Client: An exposed phenylalanine stands out at this site on the target, a C-type lysozyme inhibitor domain-containing protein from Bacteroidota. How does the antibody Fv meet it?

Target: MKKLLAVFILALAPIALQAQDKPFCNLYGSFFKSPTKQGADYWVYVEKESDAFADMLIFEEENKLYADEPGVWFFVDNKGLADYSIFFTKDKSEADFTIYFTDSPTFAGCK

Starting design: VH: EVQLVQSGAEVKKPGESLKISCKGSGYTFTNPAVAWVRQMPGKGLEWMGMILLSSGNTRYSPSFQGQVTISADKSITTAYLQWSSLKASDTAMYYCARTLDPDSTSFHYWGQGTLVTVSS VL: DIVMTQTPLSSPVTLGQPASISCRSSQSRLYSKGSGFFSWLQQRPGQPPRLLIYKASTRASGVPDRFSGSGAGTDFTLKISRVEAEDVGVYYCMQELKGSITFGGGTKVEIK

Structure prediction before any mutation:
């Protein structure tokens, strides 16, 4: 629903969109995989085959202590323990942004 | 079977521009990363930066940020290292190296090196 | 900035005898799989670097079993069980973190 009108309603607020060019680029910490769109802070599409069209590269951490920089994400099983909740959509067109999981911590984050 | 072939040696003067290349062959680029490494005469290895060939996403060492440009041409599987204005202190051997995507923690393949000499 | 300190700086070794090279990272904050981002390189005279060990202890393809790596956290060791003439060169440790890759200063292995 929120994606049908696009984040970029350019005719009405071009300066505001430019000022918030990629707010998701600052995301790090603990994340809960929400089973529903309603319960999620973000709707995210995961690129599986290539990083070419991903907005952000994610290095998955196994310890919250080390998930302390943009693009370094630690998944938790309990929403109460998470900094953010994510719904992983199968429909790229409705996603707030797209990610690719990388094995290289060097490339974690946005371009 | 996998090879990284670098462009040939360069002799330049201070202030000139230069772009050297690293072409990969013998593999499929699904998500390759290419690093550039400097070795000054008689010195150790220095990481300059890296690029993902598929997206053009780059990372630079703080010592080289703003000093060089790393770029890529995915269609010919080639990474580039570029100076807008060379200094004599840029005289060095320059290596490219490639990581493997699911195992991107190490440089499995190395180019032969490009010797850059900058002298007046 | 991360500093990778290698010791010794130079390791003259009698042919057929062992050599041991240490590398210590100044970084106290590592990924939980920190050893998975640690490697050893060999550079023979006049040649490009060559990967020997990655993930702290896994030998790269074509590397003889006389080379072994160990360690975790901030302290890592490369061992050559019996040094051969072709092992002469400079050995570098290397570590990858977010946004950065760092090499050690190098250890020269030579036959005495």
């Amino acid at each position: 629903m929120k994606k049908l009108l696009a984040v970029f309603i350019l005719a009405l607020a071009p300066i505001a969109l430019q000022a918030q060019d990629k707010p998701f680029c600052n995301l790090y910490g603990s994340f809960f995989k929400s089973p529903t769109k309603q319960g999620a802070d973000y709707w995210v599409y995961v690129e599986k085959e290539s990083d070419a069209f991903a907005d952000m590269l994610i290095f998955e951490e196994e310890n919250k202590l080390y998930a302390d920089e943009p693009g370094v994400w630690f998944f938790v099983d309990n929403k109460g323990l998470a900094d953010y909740s994510i719904f992983f959509t199968k429909d790229k067109s409705e996603a707030d942004f797209t990610i690719y999981f990388t094995d290289s911590p060097t490339f974690a984050g946005c371009k | 079977e996998v090879q990284l072939v670098q462009s040939g040696a360069e002799v330049k003067k201070p202030g000139e521009s230069l772009k050297i290349s690293c072409k990969g062959s013998g593999y499929t680029f699904t998500n390759p990363a290419v690093a550039w490494v400097r070795q000054m005469p008689g010195k150790g290895l220095e990481w300059m930066g890296m690029i993902l060939l598929s997206s053009g996403n780059t990372r630079y060492s703080p010592s080289f940020q703003g000093q060089v440009t790393i770029s890529a041409d995915k269609s010919i599987t080639t990474a580039y290292l570029q100076w807008s204005s060379l200094k004599a202190s840029d005289t060095a051997m320059y290596y490219c190296a490639r990581t493997l995507d699911p195992d991107s923690t190490s440089f499995h393949y190395w180019g032969q090196g490009t010797l850059v000499t900058v002298s007046s | 900035d991360i500093v990778m300190t290698q010791t010794p700086l130079s390791s003259p070794v009698t042919l057929g005898q062992p050599a041991s090279i240490s590398c210590r990272s100044s970084q106290s904050r590592l990924y939980s799989k920190g050893s998975g981002f640690f490697s050893w390189l060999q550079q023979r005279p006049g040649q490009p670097p060559r990967l020997l060990i990655y993930k702290a202890s896994t030998r790269a393809s074509g590397v003889p079993d006389r080379f072994s790596g160990s360690g975790a956290g901030t302290d890592f060791t490369l061992k050559i069980s019996r040094v051969e003439a072709e092992d002469v060169g400079v050995y570098y440790c290397m570590q990858e973190l977010k946004g950065s890759i760092t090499f050690g200063g190098g250890t020269k292995v030579e036959i005495k």

Consultant: Every structure and outcome here is predicted by a model rather than measured. HC and LC mark the binder's heavy and light chains, each numbered sequentially. That phenylalanine, target F107, lies against HC A33, M50 and L52, while HC R59 hydrogen-bonds to the surrounding target backbone. LC E96 hydrogen-bonds to target S104 and T106. On the flanks, CDR-H2 meets target D51, and CDR-L1 meets target E61, E62 and D68. Each round is compared with the parent, the best design so far.

Client: Is HC S55E likely to be harmful to binding?

Consultant: Yes, it is predicted to be very harmful. This CDR-H2 serine rests against target D51 and A52. The variant cannot be placed reliably, so its contacts are unknown, but glutamate plausibly crowds the spot and repels the aspartate.

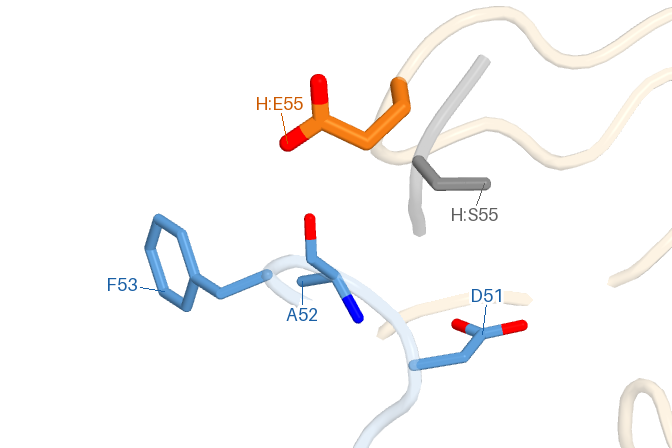
HC S55E is shown with the old side chain gray, the new one orange, and target D51, A52 and F53 blue. Only one of the repeated predictions is pictured each time, with dashes for its possible hydrogen bonds; a bond that most other predictions lack is treated as absent in the text.

Client: Up, down, or flat: binding after HC S55V?

Consultant: Down, by prediction, and again the binding arrangement is uncertain. Valine is uncharged, so repulsion cannot explain both results. The space beside target D51 and A52 probably suits something small and polar.

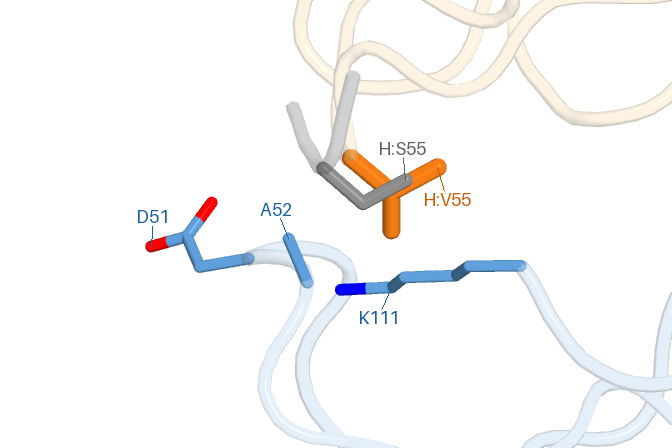
HC S55V is shown with target D51, A52 and K111.

Client: Can you tell me how binding shifts, if at all, with HC N57V?

Consultant: Predicted binding shifts upward, making this the parent. Both residues lean on target K111 from CDR-H2. Valine may suit the hydrocarbon stretch of that lysine better than an amide does.

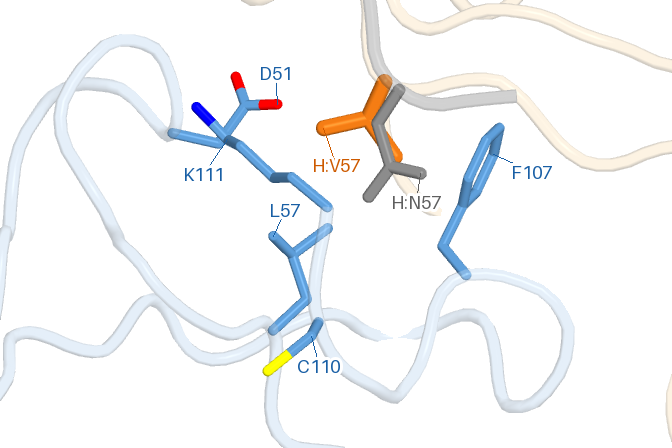
HC N57V appears with target L57, F107 and K111.

Client: HC L100G/S104T would impair recognition of the target. True?

Consultant: Not true; modelled recognition improves, and both CDR-H3 changes carry forward. HC position 100 has no consistent target contact before or after, while HC position 104 goes from none to grazing target D103. HC T105 gains a hydrogen bond to target S104, and LC K98 leaves target E69. Neither change can be credited alone.

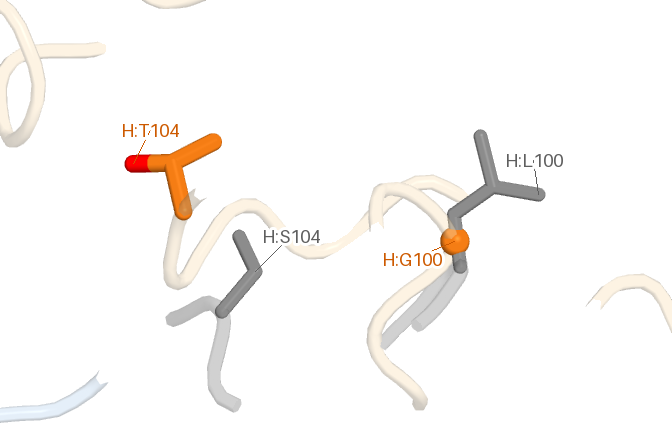
HC L100G/S104T is shown with no target residue close enough to draw.

Client: What happens to binding if we go with HC V57Q?

Consultant: Computed binding gets weaker. In this parent, valine touches target F107 and K111; glutamine touches target L57 and K111. Among other shifts, HC S55 loses its hydrogen bond to target D51. With both amides trailing valine, a compact nonpolar side chain seems preferred.

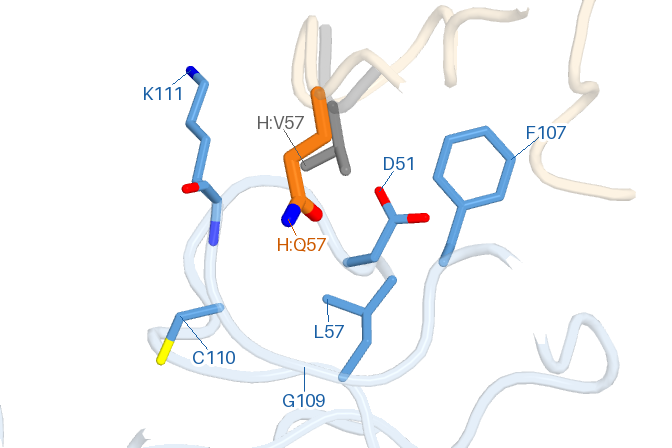
HC V57Q appears with target L57, F107 and K111.

Client: In what direction, if any, would HC S54A move binding?

Consultant: Predicted binding stays about level, so the parent stands. Serine's hydrogen bond to target D51 gives way to faint contact with target S50, D51 and A52. HC L52 and S55 gain contacts on that loop, perhaps compensating.

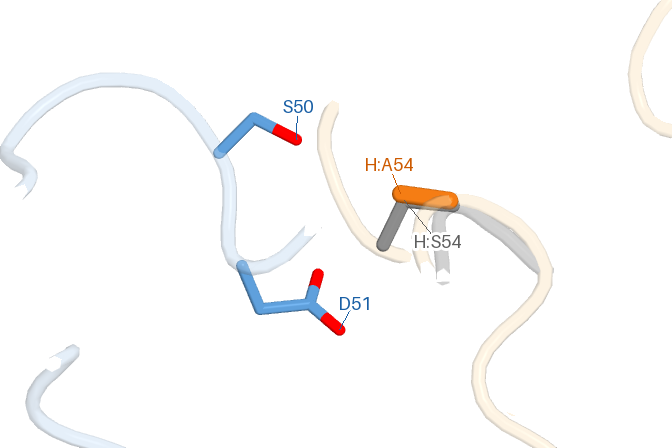
HC S54A is drawn with target S50 and D51.

Client: Is HC T105Y likely to harm binding?

Consultant: Yes, harm is predicted. This CDR-H3 position trades a hydrogen bond to target S104 for contact with target D103. The ring may fit poorly, though the contacts leave the cause open.

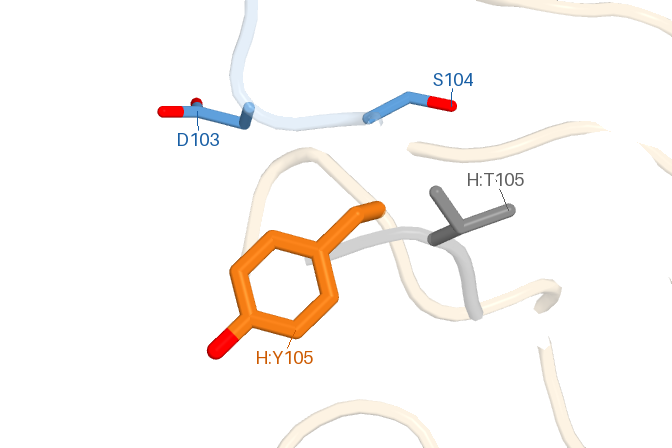
HC T105Y is shown with target D103 and S104.

Client: Up, down, or flat after HC P102T/LC E96M?

Consultant: Down, in the model. LC E96, in CDR-L3, hydrogen-bonds to target S104 and T106, including the latter's backbone; methionine only brushes that segment. HC position 102, in CDR-H3, loses a slight touch on target D103. The glutamate is the likelier cause, but this round cannot separate them.

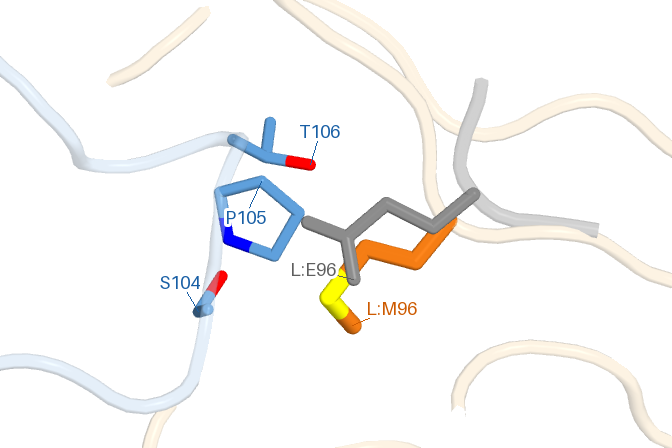
LC E96M appears with target S104, P105 and T106.

Client: How does binding shift, if at all, with LC L30M?

Consultant: It isn't expected to shift appreciably. Leucine and methionine both just skim target Y66 from CDR-L1. LC R29 gains a hydrogen bond to the backbone of target L65 without evident benefit, and the parent stays.

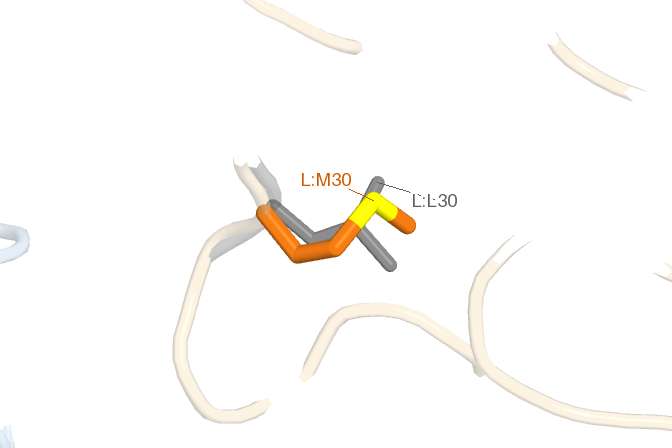
LC L30M is shown with no target residue near enough to include.

Client: LC L30W would impair recognition. True?

Consultant: Not true; predicted recognition stays steady, and leucine is kept. Even tryptophan makes only the same glancing contact with target Y66, suggesting a tolerant position on the rim.

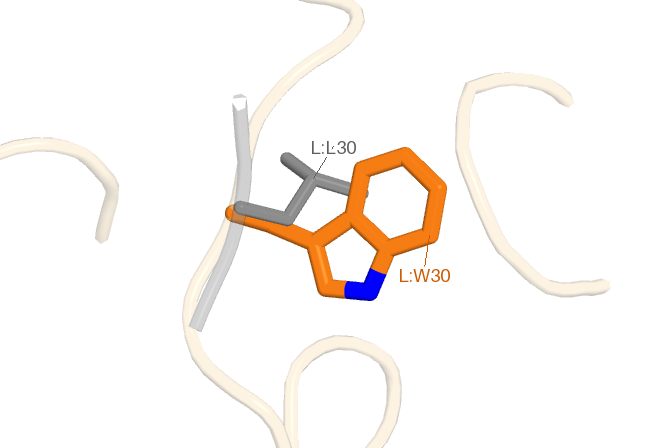
LC L30W appears with no target residue in drawing range.

Client: What happens if we go with HC P102T alone?

Consultant: Nothing really; computed binding is roughly unchanged, so proline stays. Its slight contact with target D103 disappears, while HC T104 hydrogen-bonds to that aspartate and LC K33 forms a salt bridge with target E62. This points to LC E96M as the costly half of the earlier pair.

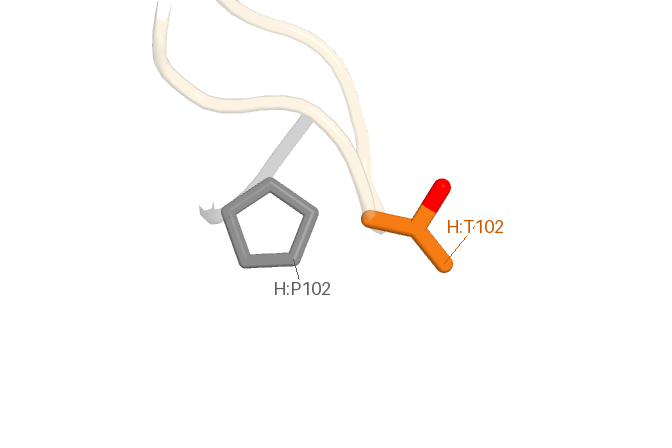
HC P102T is shown with the old binder laid onto the new pose and no target residue close enough to draw.

Client: In what direction, if any, would LC S100G move binding?

Consultant: Sharply upward, the model predicts, and this becomes the parent. The contacts don't explain it: both residues scarcely reach target T106, and HC T105 loses its hydrogen bond to target S104. Glycine's backbone freedom may let CDR-L3 settle more comfortably.

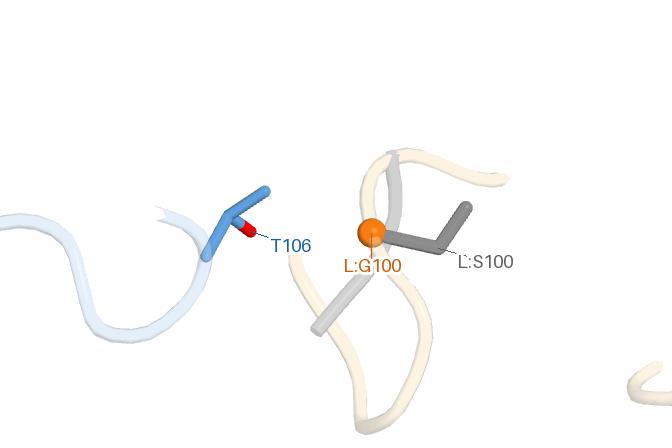
LC S100G is drawn with target T106.

Client: Is LC E96D likely to be harmful?

Consultant: Yes, predicted binding falls. Aspartate keeps the hydrogen bonds to target S104 and T106 and the contact with target P105, but no longer nestles against the serine. The shorter side chain probably reaches its partners with poorer geometry.

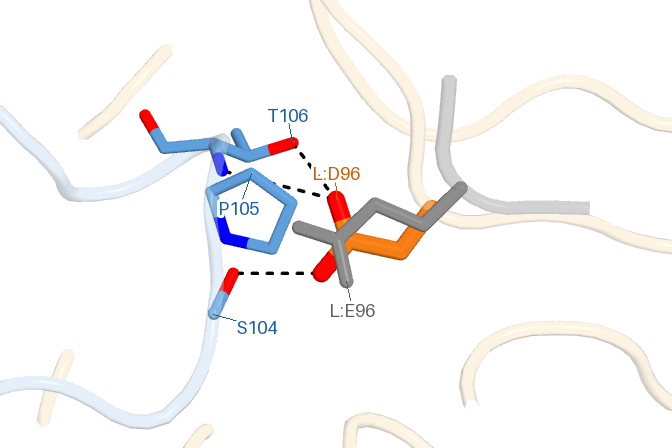
LC E96D appears with target S104, P105 and T106.

Client: Up, down, or flat: binding after LC Y31D?

Consultant: Down, as computed. This CDR-L1 tyrosine lies on target P105 and hydrogen-bonds to target E69. Aspartate instead touches target Y66 and sits near target E61, which loses its hydrogen bonds to LC S32. Repulsion and the missing ring plausibly outweigh a new salt bridge from LC R29 to target E61.

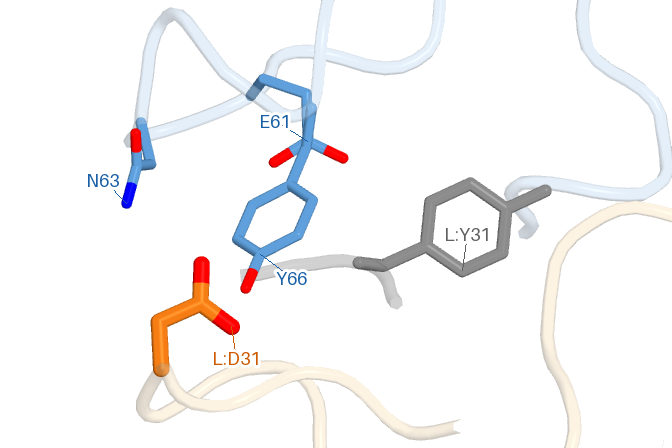
LC Y31D is shown with target E61, N63 and Y66, the old binder laid onto the new pose.

Client: Could you tell me how binding shifts with LC E96M alone?

Consultant: It shifts steeply downward in the prediction. Methionine cannot replace the carboxylate's hydrogen bonds to target S104 and T106, and HC W47 and R59 also stop resting against that threonine. Alongside the aspartate result, this suggests that both polar bonding and reach matter.

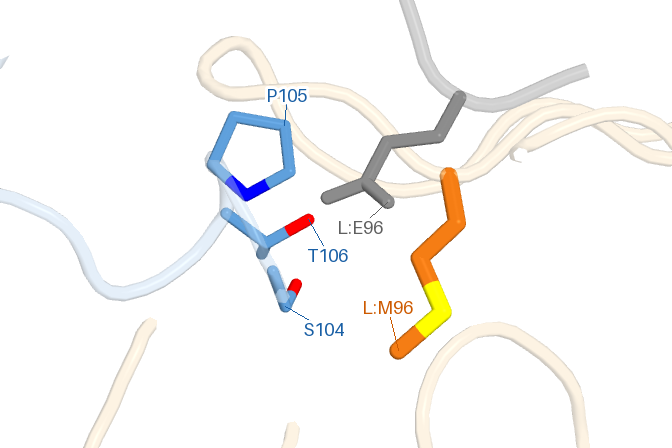
LC E96M is drawn with target S104, P105 and T106.

Client: Which design comes out best?

Consultant: The one carrying HC N57V/L100G/S104T and LC S100G. It is predicted to bind far better than the start, with a confidently modelled interface.

Final design: VH: EVQLVQSGAEVKKPGESLKISCKGSGYTFTNPAVAWVRQMPGKGLEWMGMILLSSGVTRYSPSFQGQVTISADKSITTAYLQWSSLKASDTAMYYCARTGDPDTTSFHYWGQGTLVTVSS VL: DIVMTQTPLSSPVTLGQPASISCRSSQSRLYSKGSGFFSWLQQRPGQPPRLLIYKASTRASGVPDRFSGSGAGTDFTLKISRVEAEDVGVYYCMQELKGGITFGGGTKVEIK

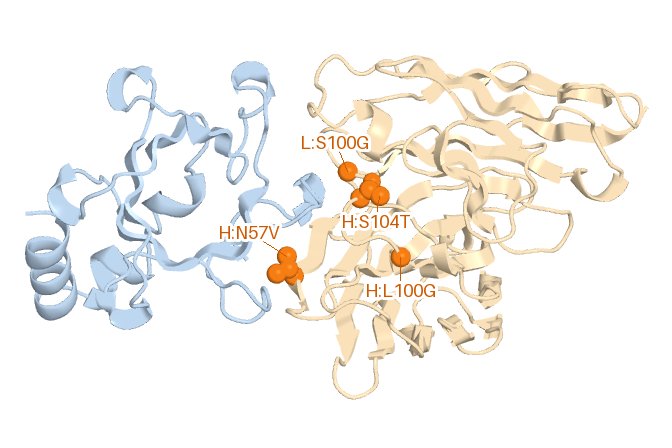
The whole final complex is shown with the target pale blue, the binder pale orange, and side chains that differ from the start as orange spheres.

Client: What does this target want from a binder?

Consultant: The predictions favor a close grip on target S104 through F107. Glutamate at LC 96 supplies hydrogen bonds at a suitable reach, and tyrosine at LC 31 covers target P105. HC A33, W47, M50 and L52 form a nonpolar cradle for target T106 and F107, with HC R59 holding the backbone, although no round varies those residues.

Around that core, they favor serine at HC 55, valine at HC 57 and glycine at LC 100, plus HC G100 and T104 as a pair, so residues with little target contact deserve attention too. LC 30, HC 54 and HC 102 tolerate the changes tried. The predictions argue against new acidic side chains near target D51 or E61, extra bulk at HC 55, tyrosine at HC 105, amides at HC 57, and a shorter or nonpolar replacement for LC E96.